Interviewer: What is the target, and where does the nanobody sit on it?

Designer: It is a bacterial HTH luxR-type domain-containing protein. The modelled site spans helical surfaces and adjoining loops.

Interviewer: The target sequence is: MDKLKNLKLNESQLDHVNVIENHLKEIISPFLQNLTTKHFDLTPREIQIATLIKEGKTTKEITEYLNISATAVDFHRKNIRSKLGIKNEKTNLRSLLLSMST

The starting nanobody, numbered sequentially along its chain, is: QVQLVQSGGGLVQAGGSLRLSCAASVRGVIIDLMGWYRQAPGKQRELVADILGDGVTSYADSGKGRFTISRDNAKNTVYLQMNRLKPEDTAVYYCHAYNDKIREGEAWGQGTQVTVSS

A model of the two together, with the target as the first chain:
Amino acid sequence: MDKLKNLKLNESQLDHVNVIENHLKEIISPFLQNLTTKHFDLTPREIQIATLIKEGKTTKEITEYLNISATAVDFHRKNIRSKLGIKNEKTNLRSLLLSMST
Amino acid sequence: QVQLVQSGGGLVQAGGSLRLSCAASVRGVIIDLMGWYRQAPGKQRELVADILGDGVTSYADSGKGRFTISRDNAKNTVYLQMNRLKPEDTAVYYCHAYNDKIREGEAWGQGTQVTVSS
């Protein structure tokens, strides 16, 4: 966002940038707010991975995006589940994360 | 704050071996995930290998079969044994550690140069 605002934009262009920024904040804010303010104690890496899981990324896509191993992704999934209080192996992590978007 | 101190590295002839070490400056805590990354000039940093606290390992294709990662949990130290080195292995090697019990979660070593001459 900051790079876009460094351009010399007219008022109409600035209005469009602001609308896009506000929409992004609305989409991201409730999910991130729930993850960060509900005392789950997720690390920055875990927040990244939780976000990608919510978006439907596969383990392979996460490994490529974050440049980490599949073993590391599986380790982080397990820690995220534990911190969110998921005790049942059948509970779908993505479904829970999606429920935080609203 | 976890500090990672790397040792090893240097110049070696193609076909030779090196052993890298990385010690975490913390006691009484087992680091959950430790690993090695490398970055050659003009390239992105890439995973070489990582290892969990329970000893489960993974390896990138570039070093598979030639590199072995291991760890000593009592010393919170991770090792990378690199055999049959090639000029393509020339890079700065970085140690990485993750501990989910600290807010920032991650630490990186200072980097060590590995140069493999033909």

How do they meet?

Designer: The binder's CDR3 reaches target T43, R45, E46, F75, H76, N79 and K83. CDR1 and CDR2 cover target S69, T71, A72 and F75, while the framework meets the target loop from N67 to S69. All structures and binding effects here are computed, not measured, and may be mistaken.

Interviewer: What happens with the binder substitutions L52I and Y98M?

Designer: L52, in CDR2, rests against target T71 and F75. Y98, in CDR3, hydrogen-bonds to target T43 and E46 and lies against T43, R45, F75 and H76. The mutant is far inferior to the start by the score. No reliable pose emerges, and the two effects cannot be separated.

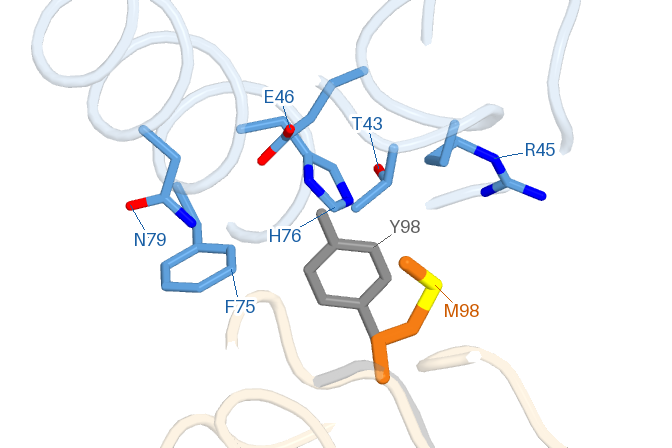
Y98M is overlaid on the earlier pose, with the old side chain gray, the new one orange, and target T43, R45, E46, F75, H76 and N79 blue. These views use one predicted model apiece and draw its polar contacts as dashes; some don't hold up in repeat predictions, and the text doesn't count them.

Interviewer: And D32E with R103E?

Designer: D32, in CDR1, touches target F75, while R103, in CDR3, only grazes target T43 and P44. The score is essentially unchanged, so neither is kept. E32 still meets F75 and E103 has no lasting partner, suggesting little has changed at the interface.

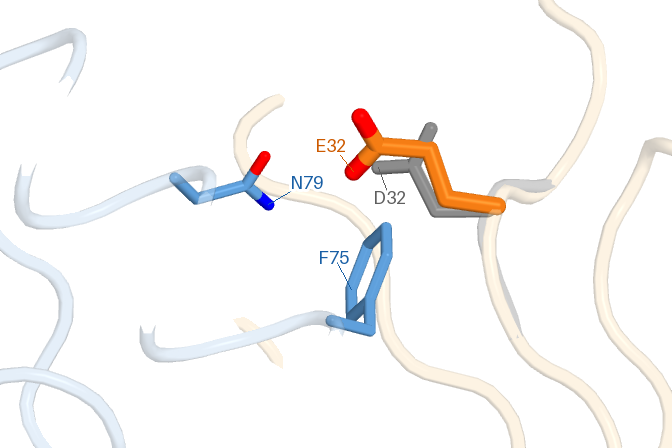
D32E is shown with target F75 and N79.

Interviewer: What about E106Y?

Designer: E106, in CDR3, forms a salt bridge with target R45. Tyrosine is predicted to destabilize the complex. It leans on that arginine, which binder Y98 stops touching. Binder R103 gains polar contacts with target D41 and L42, but these apparently cannot replace the lost charge pair.

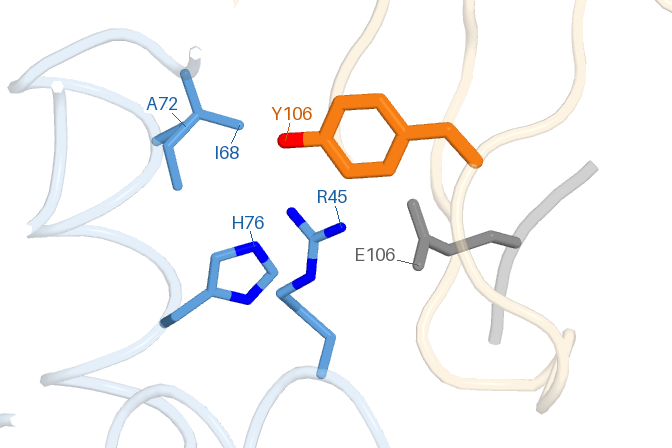
E106Y appears beside target R45, I68, A72 and H76.

Interviewer: How does Y98L fare?

Designer: It replaces the tyrosine that links target T43 and E46 with F75 and H76. By the score, it is greatly inferior. Leucine touches target A72, F75 and H76, the pose shifts, and binder Y37 and R45 let go of target N67. The tyrosine probably helps position the whole nanobody.

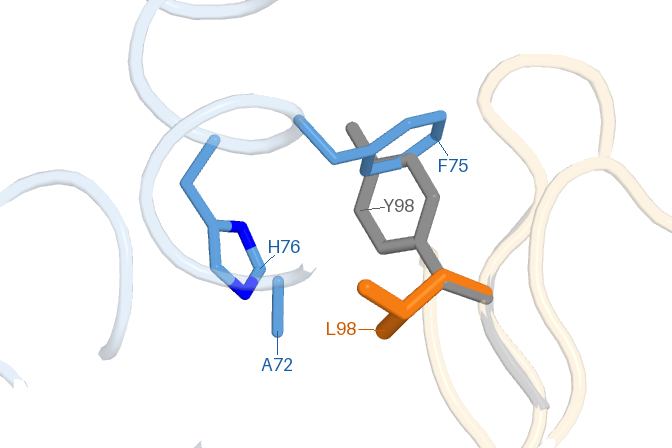
Y98L is shown near target A72, F75 and H76, with the old binder overlaid on the new pose.

Interviewer: What does D50E do?

Designer: D50, in CDR2, hydrogen-bonds to target S69. Glutamate is predicted to destabilize the complex severely. The bond survives, but binder Y37 loses its hold on target N67. Since the charge is the same, the extra length may disturb the fit against this loop.

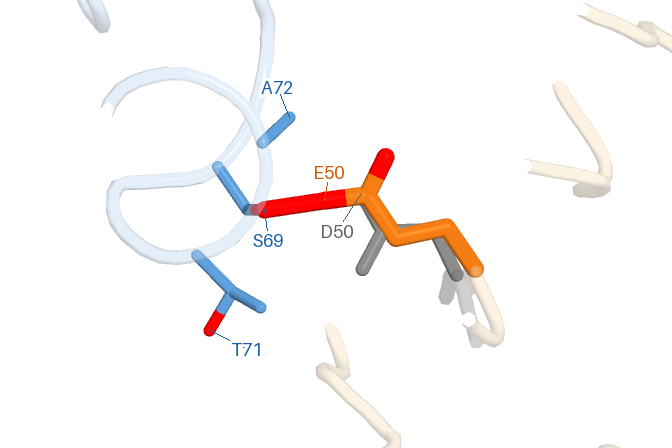
D50E is drawn with target S69, T71 and A72.

Interviewer: And Y98F?

Designer: This removes only the hydroxyl from the tyrosine bonded to target T43 and E46. The mutant is far inferior by the score. The ring still meets target T43, F75 and H76, but the hydrogen bonds and the contact with target R45 are gone. That points to the hydroxyl as an important anchor.

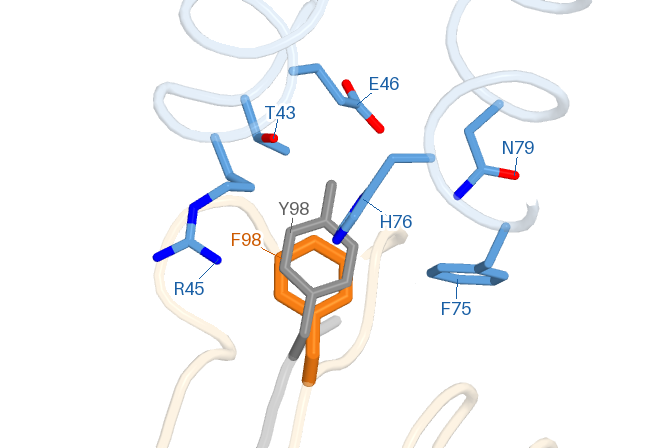
Y98F sits among target T43, R45, E46, F75, H76 and N79.

Interviewer: What about D50Q?

Designer: The aspartate facing target S69 becomes a longer, neutral amide. Strong destabilization of the complex is predicted. There is no dependable pose to inspect, so added length and lost charge both remain possible causes.

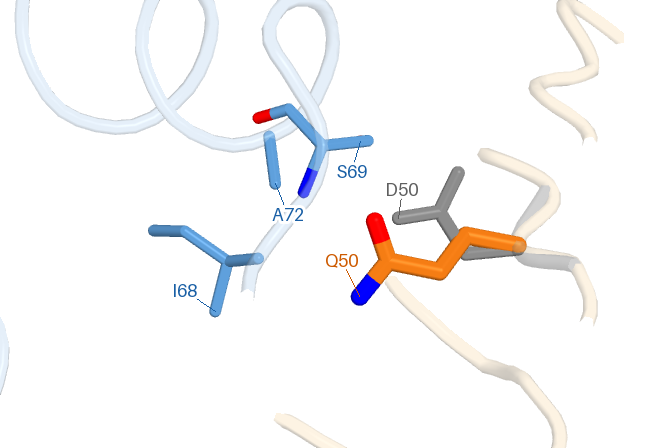
D50Q is overlaid on the earlier pose beside target I68, S69 and A72.

Interviewer: How about D32E with D100S?

Designer: D32 touches target F75. D100, in CDR3, hydrogen-bonds to target N79 and, through its own backbone, to K83, but lies near the target's similarly charged E46. This mutant is superior by the score and becomes the running best, carrying both substitutions forward. E32 stays against F75, while S100 touches N79 and keeps the backbone bond. Binder L33 gains contact with target F75, and binder S58 bonds to target T71. Relief of charge repulsion is a plausible reason, though neither substitution is tested alone.

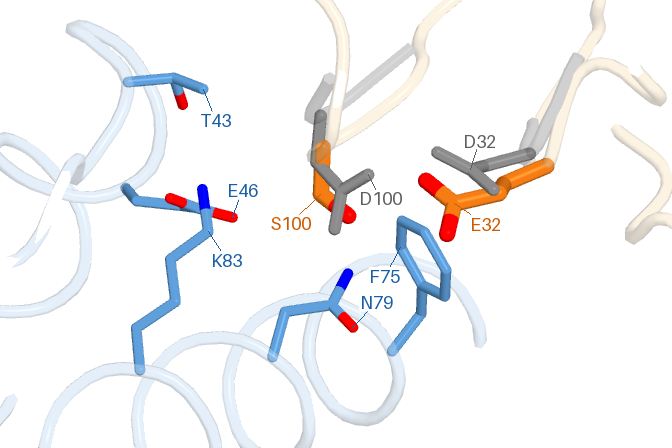
D100S and D32E appear with target T43, E46, F75, N79 and K83.

Interviewer: From there, what does E32L do?

Designer: E32 lies against target F75. Leucine is predicted to destabilize the complex greatly, and no trustworthy pose remains. The contacts do not explain why, although this position may be exposed enough to prefer a charged group despite its aromatic neighbor.

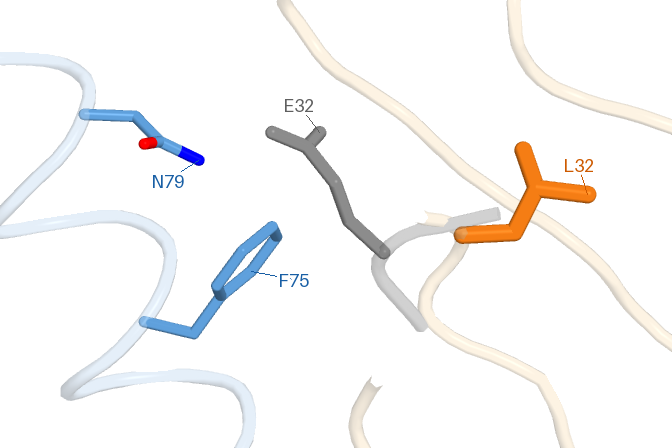
E32L is placed on the earlier pose near target F75 and N79.

Interviewer: And Y98G?

Designer: Glycine removes the side chain spanning target T43, R45, E46, F75 and H76. The score rates it far inferior to the running best. The binder's placement becomes uncertain, probably because both ring and hydroxyl are missing and the loop is more flexible.

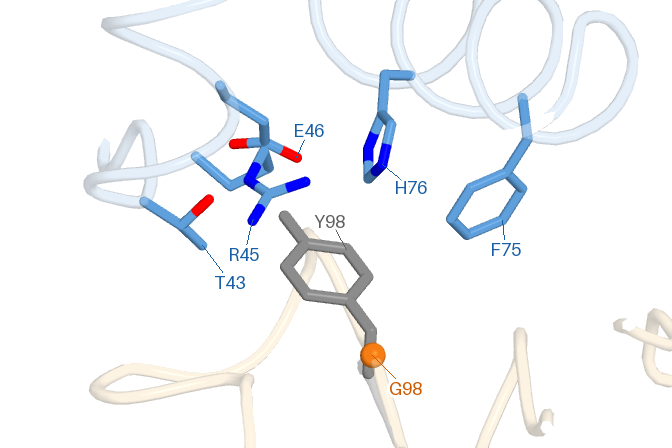
Y98G is overlaid on the earlier pose with target T43, R45, E46, F75 and H76.

Interviewer: What happens with L33I?

Designer: L33, in CDR1, rests on target F75. The mutant is about level by the score, so leucine stays. Isoleucine reaches target A72 as well as F75, and binder S100 trades packing for a hydrogen bond with target N79. An equally large hydrophobic residue seems to serve about as well.

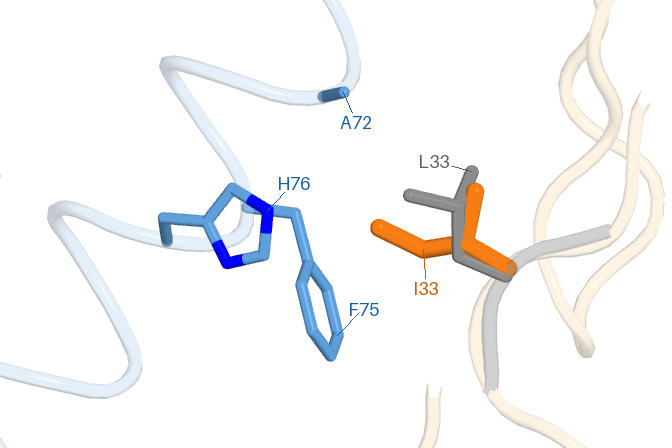
L33I is shown near target A72, F75 and H76, with the old binder overlaid on the new pose.

Interviewer: How does S100R fare?

Designer: S100 touches target N79, and its backbone bonds to target K83. Arginine is inferior by the score. It keeps those contacts and adds a hydrogen bond to N79, so the contacts alone do not account for the decline. Its bulk, or its positive charge near K83, might be the cost.

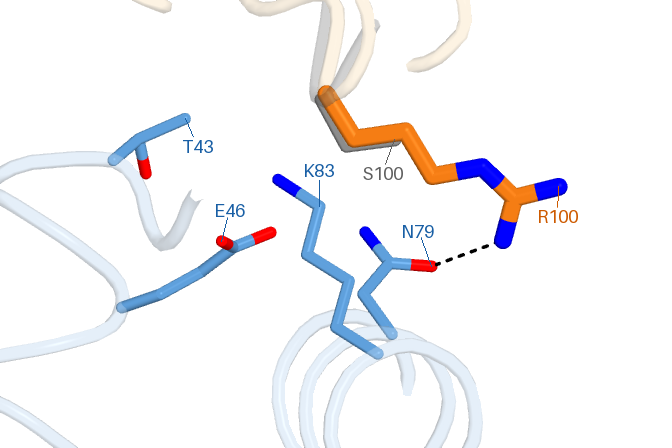
S100R is drawn with target T43, E46, N79 and K83.

Interviewer: What about D50Y?

Designer: An aromatic ring replaces the small acid bonded to target S69. The predicted result is a heavily destabilized complex, with no convincing pose. Tyrosine may simply be too large to fit against this loop.

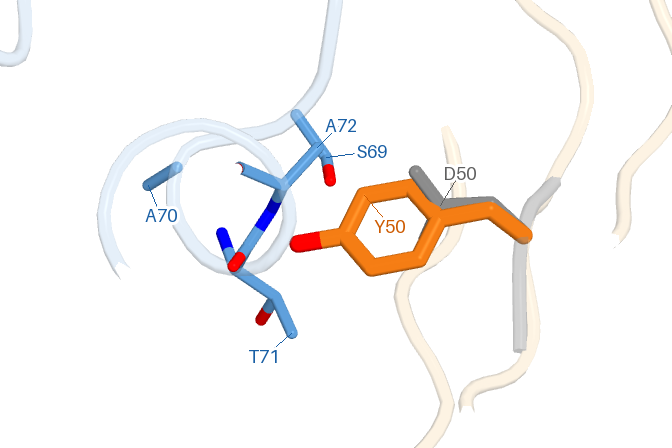
D50Y is placed on the earlier pose beside target S69, A70, T71 and A72.

Interviewer: And L33V?

Designer: This shortens the leucine lying against target F75. By the score, it is far inferior. Valine still touches F75, but binder L52 no longer does, while binder L47 and S100 gain hydrogen bonds to target N67 and N79, respectively. Since the similarly branched isoleucine is tolerated, lost volume around F75 is the likelier cause.

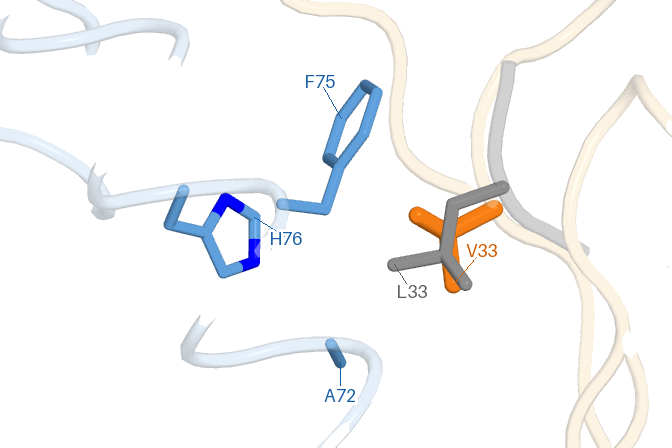
L33V appears beside target A72, F75 and H76.

Interviewer: What do E32I and S58Q do together?

Designer: E32 contacts target F75, and S58, in CDR2, hydrogen-bonds to target T71. The pair is predicted to destabilize the complex sharply, leaving no well-defined pose. Losing the acid could hurt, as E32L suggests, but the longer glutamine could too.

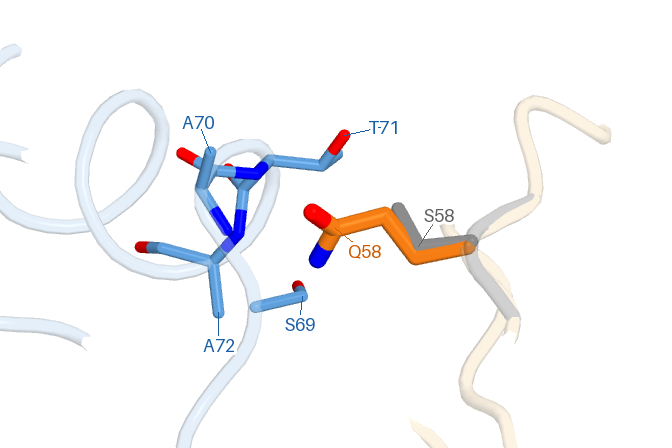
S58Q is overlaid on the earlier pose with target S69, A70, T71 and A72.

Interviewer: How about D50L?

Designer: The aspartate bonded to target S69 becomes nonpolar. This mutant is greatly inferior by the score and cannot be placed with confidence. Leucine's side chain cannot form a hydrogen bond, which probably makes it a poor partner for that serine.

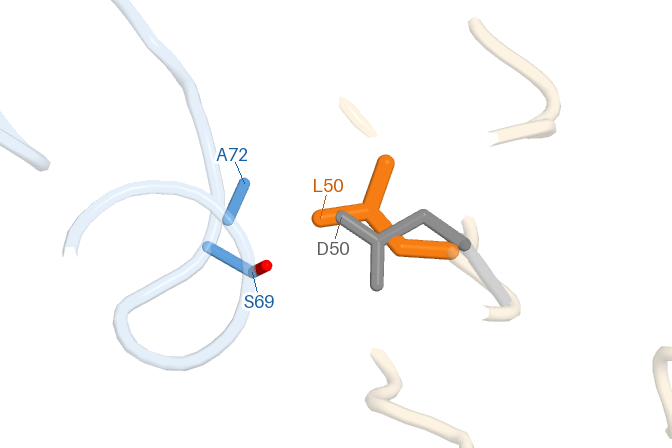
D50L is placed on the earlier pose near target S69 and A72.

Interviewer: What happens with Y98S?

Designer: Serine keeps a hydroxyl but lacks the ring lying against target T43, R45, F75 and H76. It is predicted to destabilize the complex severely. The binder adopts a different pose, with S98 touching target F75 and bonding to N79. The short side chain presumably cannot reach tyrosine's bonding partners, target T43 and E46.

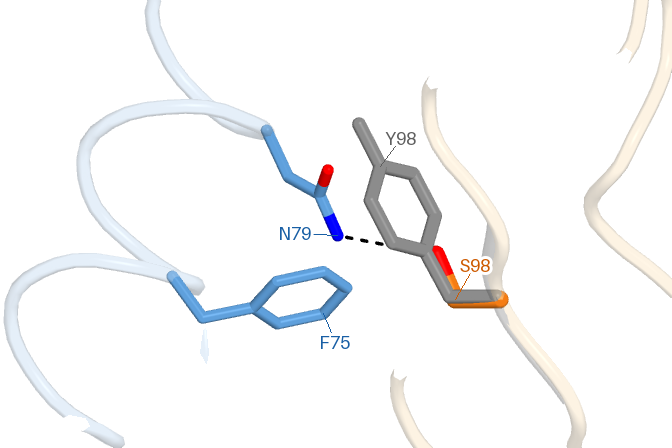
Y98S is shown near target F75 and N79, with the old binder overlaid on the new pose.

Interviewer: And E106D?

Designer: This shortens the acid that forms a salt bridge with target R45. The substitution is predicted to stabilize the complex and joins D32E and D100S in the running best. Aspartate keeps the bridge and also nestles against the arginine, suggesting a snugger fit with less side-chain motion to give up.

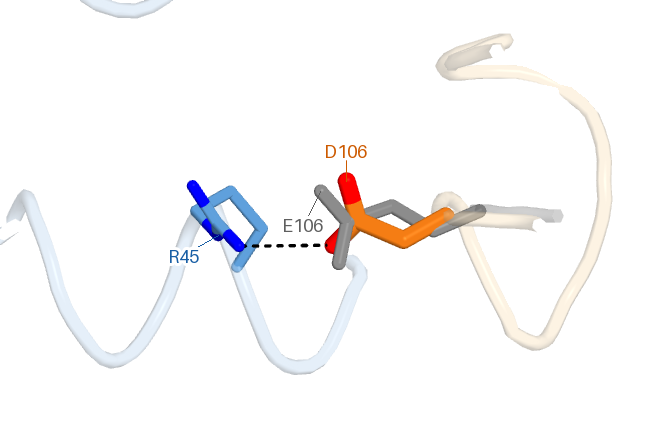
E106D is drawn with target R45.

Interviewer: What about Y98D with D106F?

Designer: Y98 bonds to target T43 and E46 and touches the surrounding patch, while D106 pairs with target R45. The mutant is far inferior by the score. D98 bonds to target H76 instead, and F106 merely brushes the arginine. Binder S58 loses its bond to target T71, although binder L33 and Y37 gain packing. Losing the tyrosine and losing the salt bridge may both contribute.

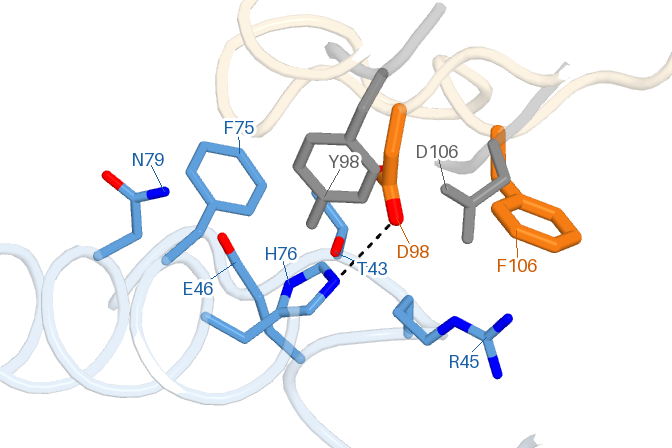
Y98D and D106F appear with target T43, R45, E46, F75, H76 and N79.

Interviewer: Which design is best overall?

Designer: The one carrying D32E, D100S and E106D, which is superior to the start by the score and has a confidently predicted interface. Its sequence is: QVQLVQSGGGLVQAGGSLRLSCAASVRGVIIELMGWYRQAPGKQRELVADILGDGVTSYADSGKGRFTISRDNAKNTVYLQMNRLKPEDTAVYYCHAYNSKIREGDAWGQGTQVTVSS

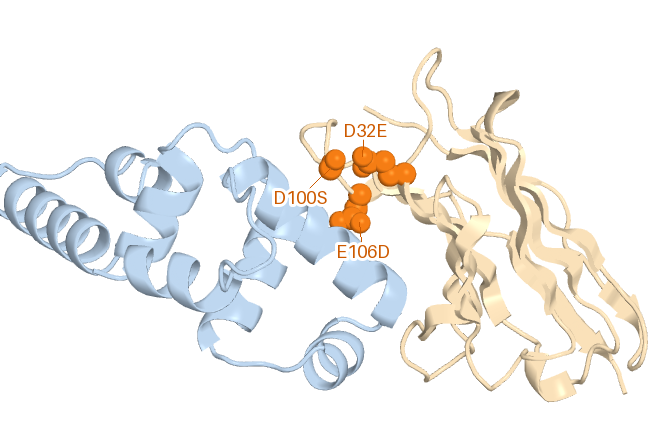
The whole final complex shows the target in pale blue, the binder in pale orange, and side chains that differ from the start as orange spheres.

Interviewer: So what does this target want from a binder?

Designer: The predictions favor tyrosine at binder position 98, with its ring against target F75 and H76 and its hydroxyl available to T43 and E46. They also favor aspartate at 50, facing target S69, alongside framework hydrogen bonds to target N67. Even the closest relatives, phenylalanine at 98 and glutamate at 50, fare much worse.

Around target F75, the preference is for leucine or isoleucine at binder position 33 and an acid at 32. Opposite target R45, it is for an acid at 106, with aspartate ahead of glutamate. A small, neutral serine at 100 appears to suit the space near target E46 and K83, at least together with binder E32.

The predictions argue against replacing binder Y98 or D50, shrinking 33 to valine, making 32 hydrophobic, placing arginine at 100, or trading the salt bridge at 106 for an aromatic ring.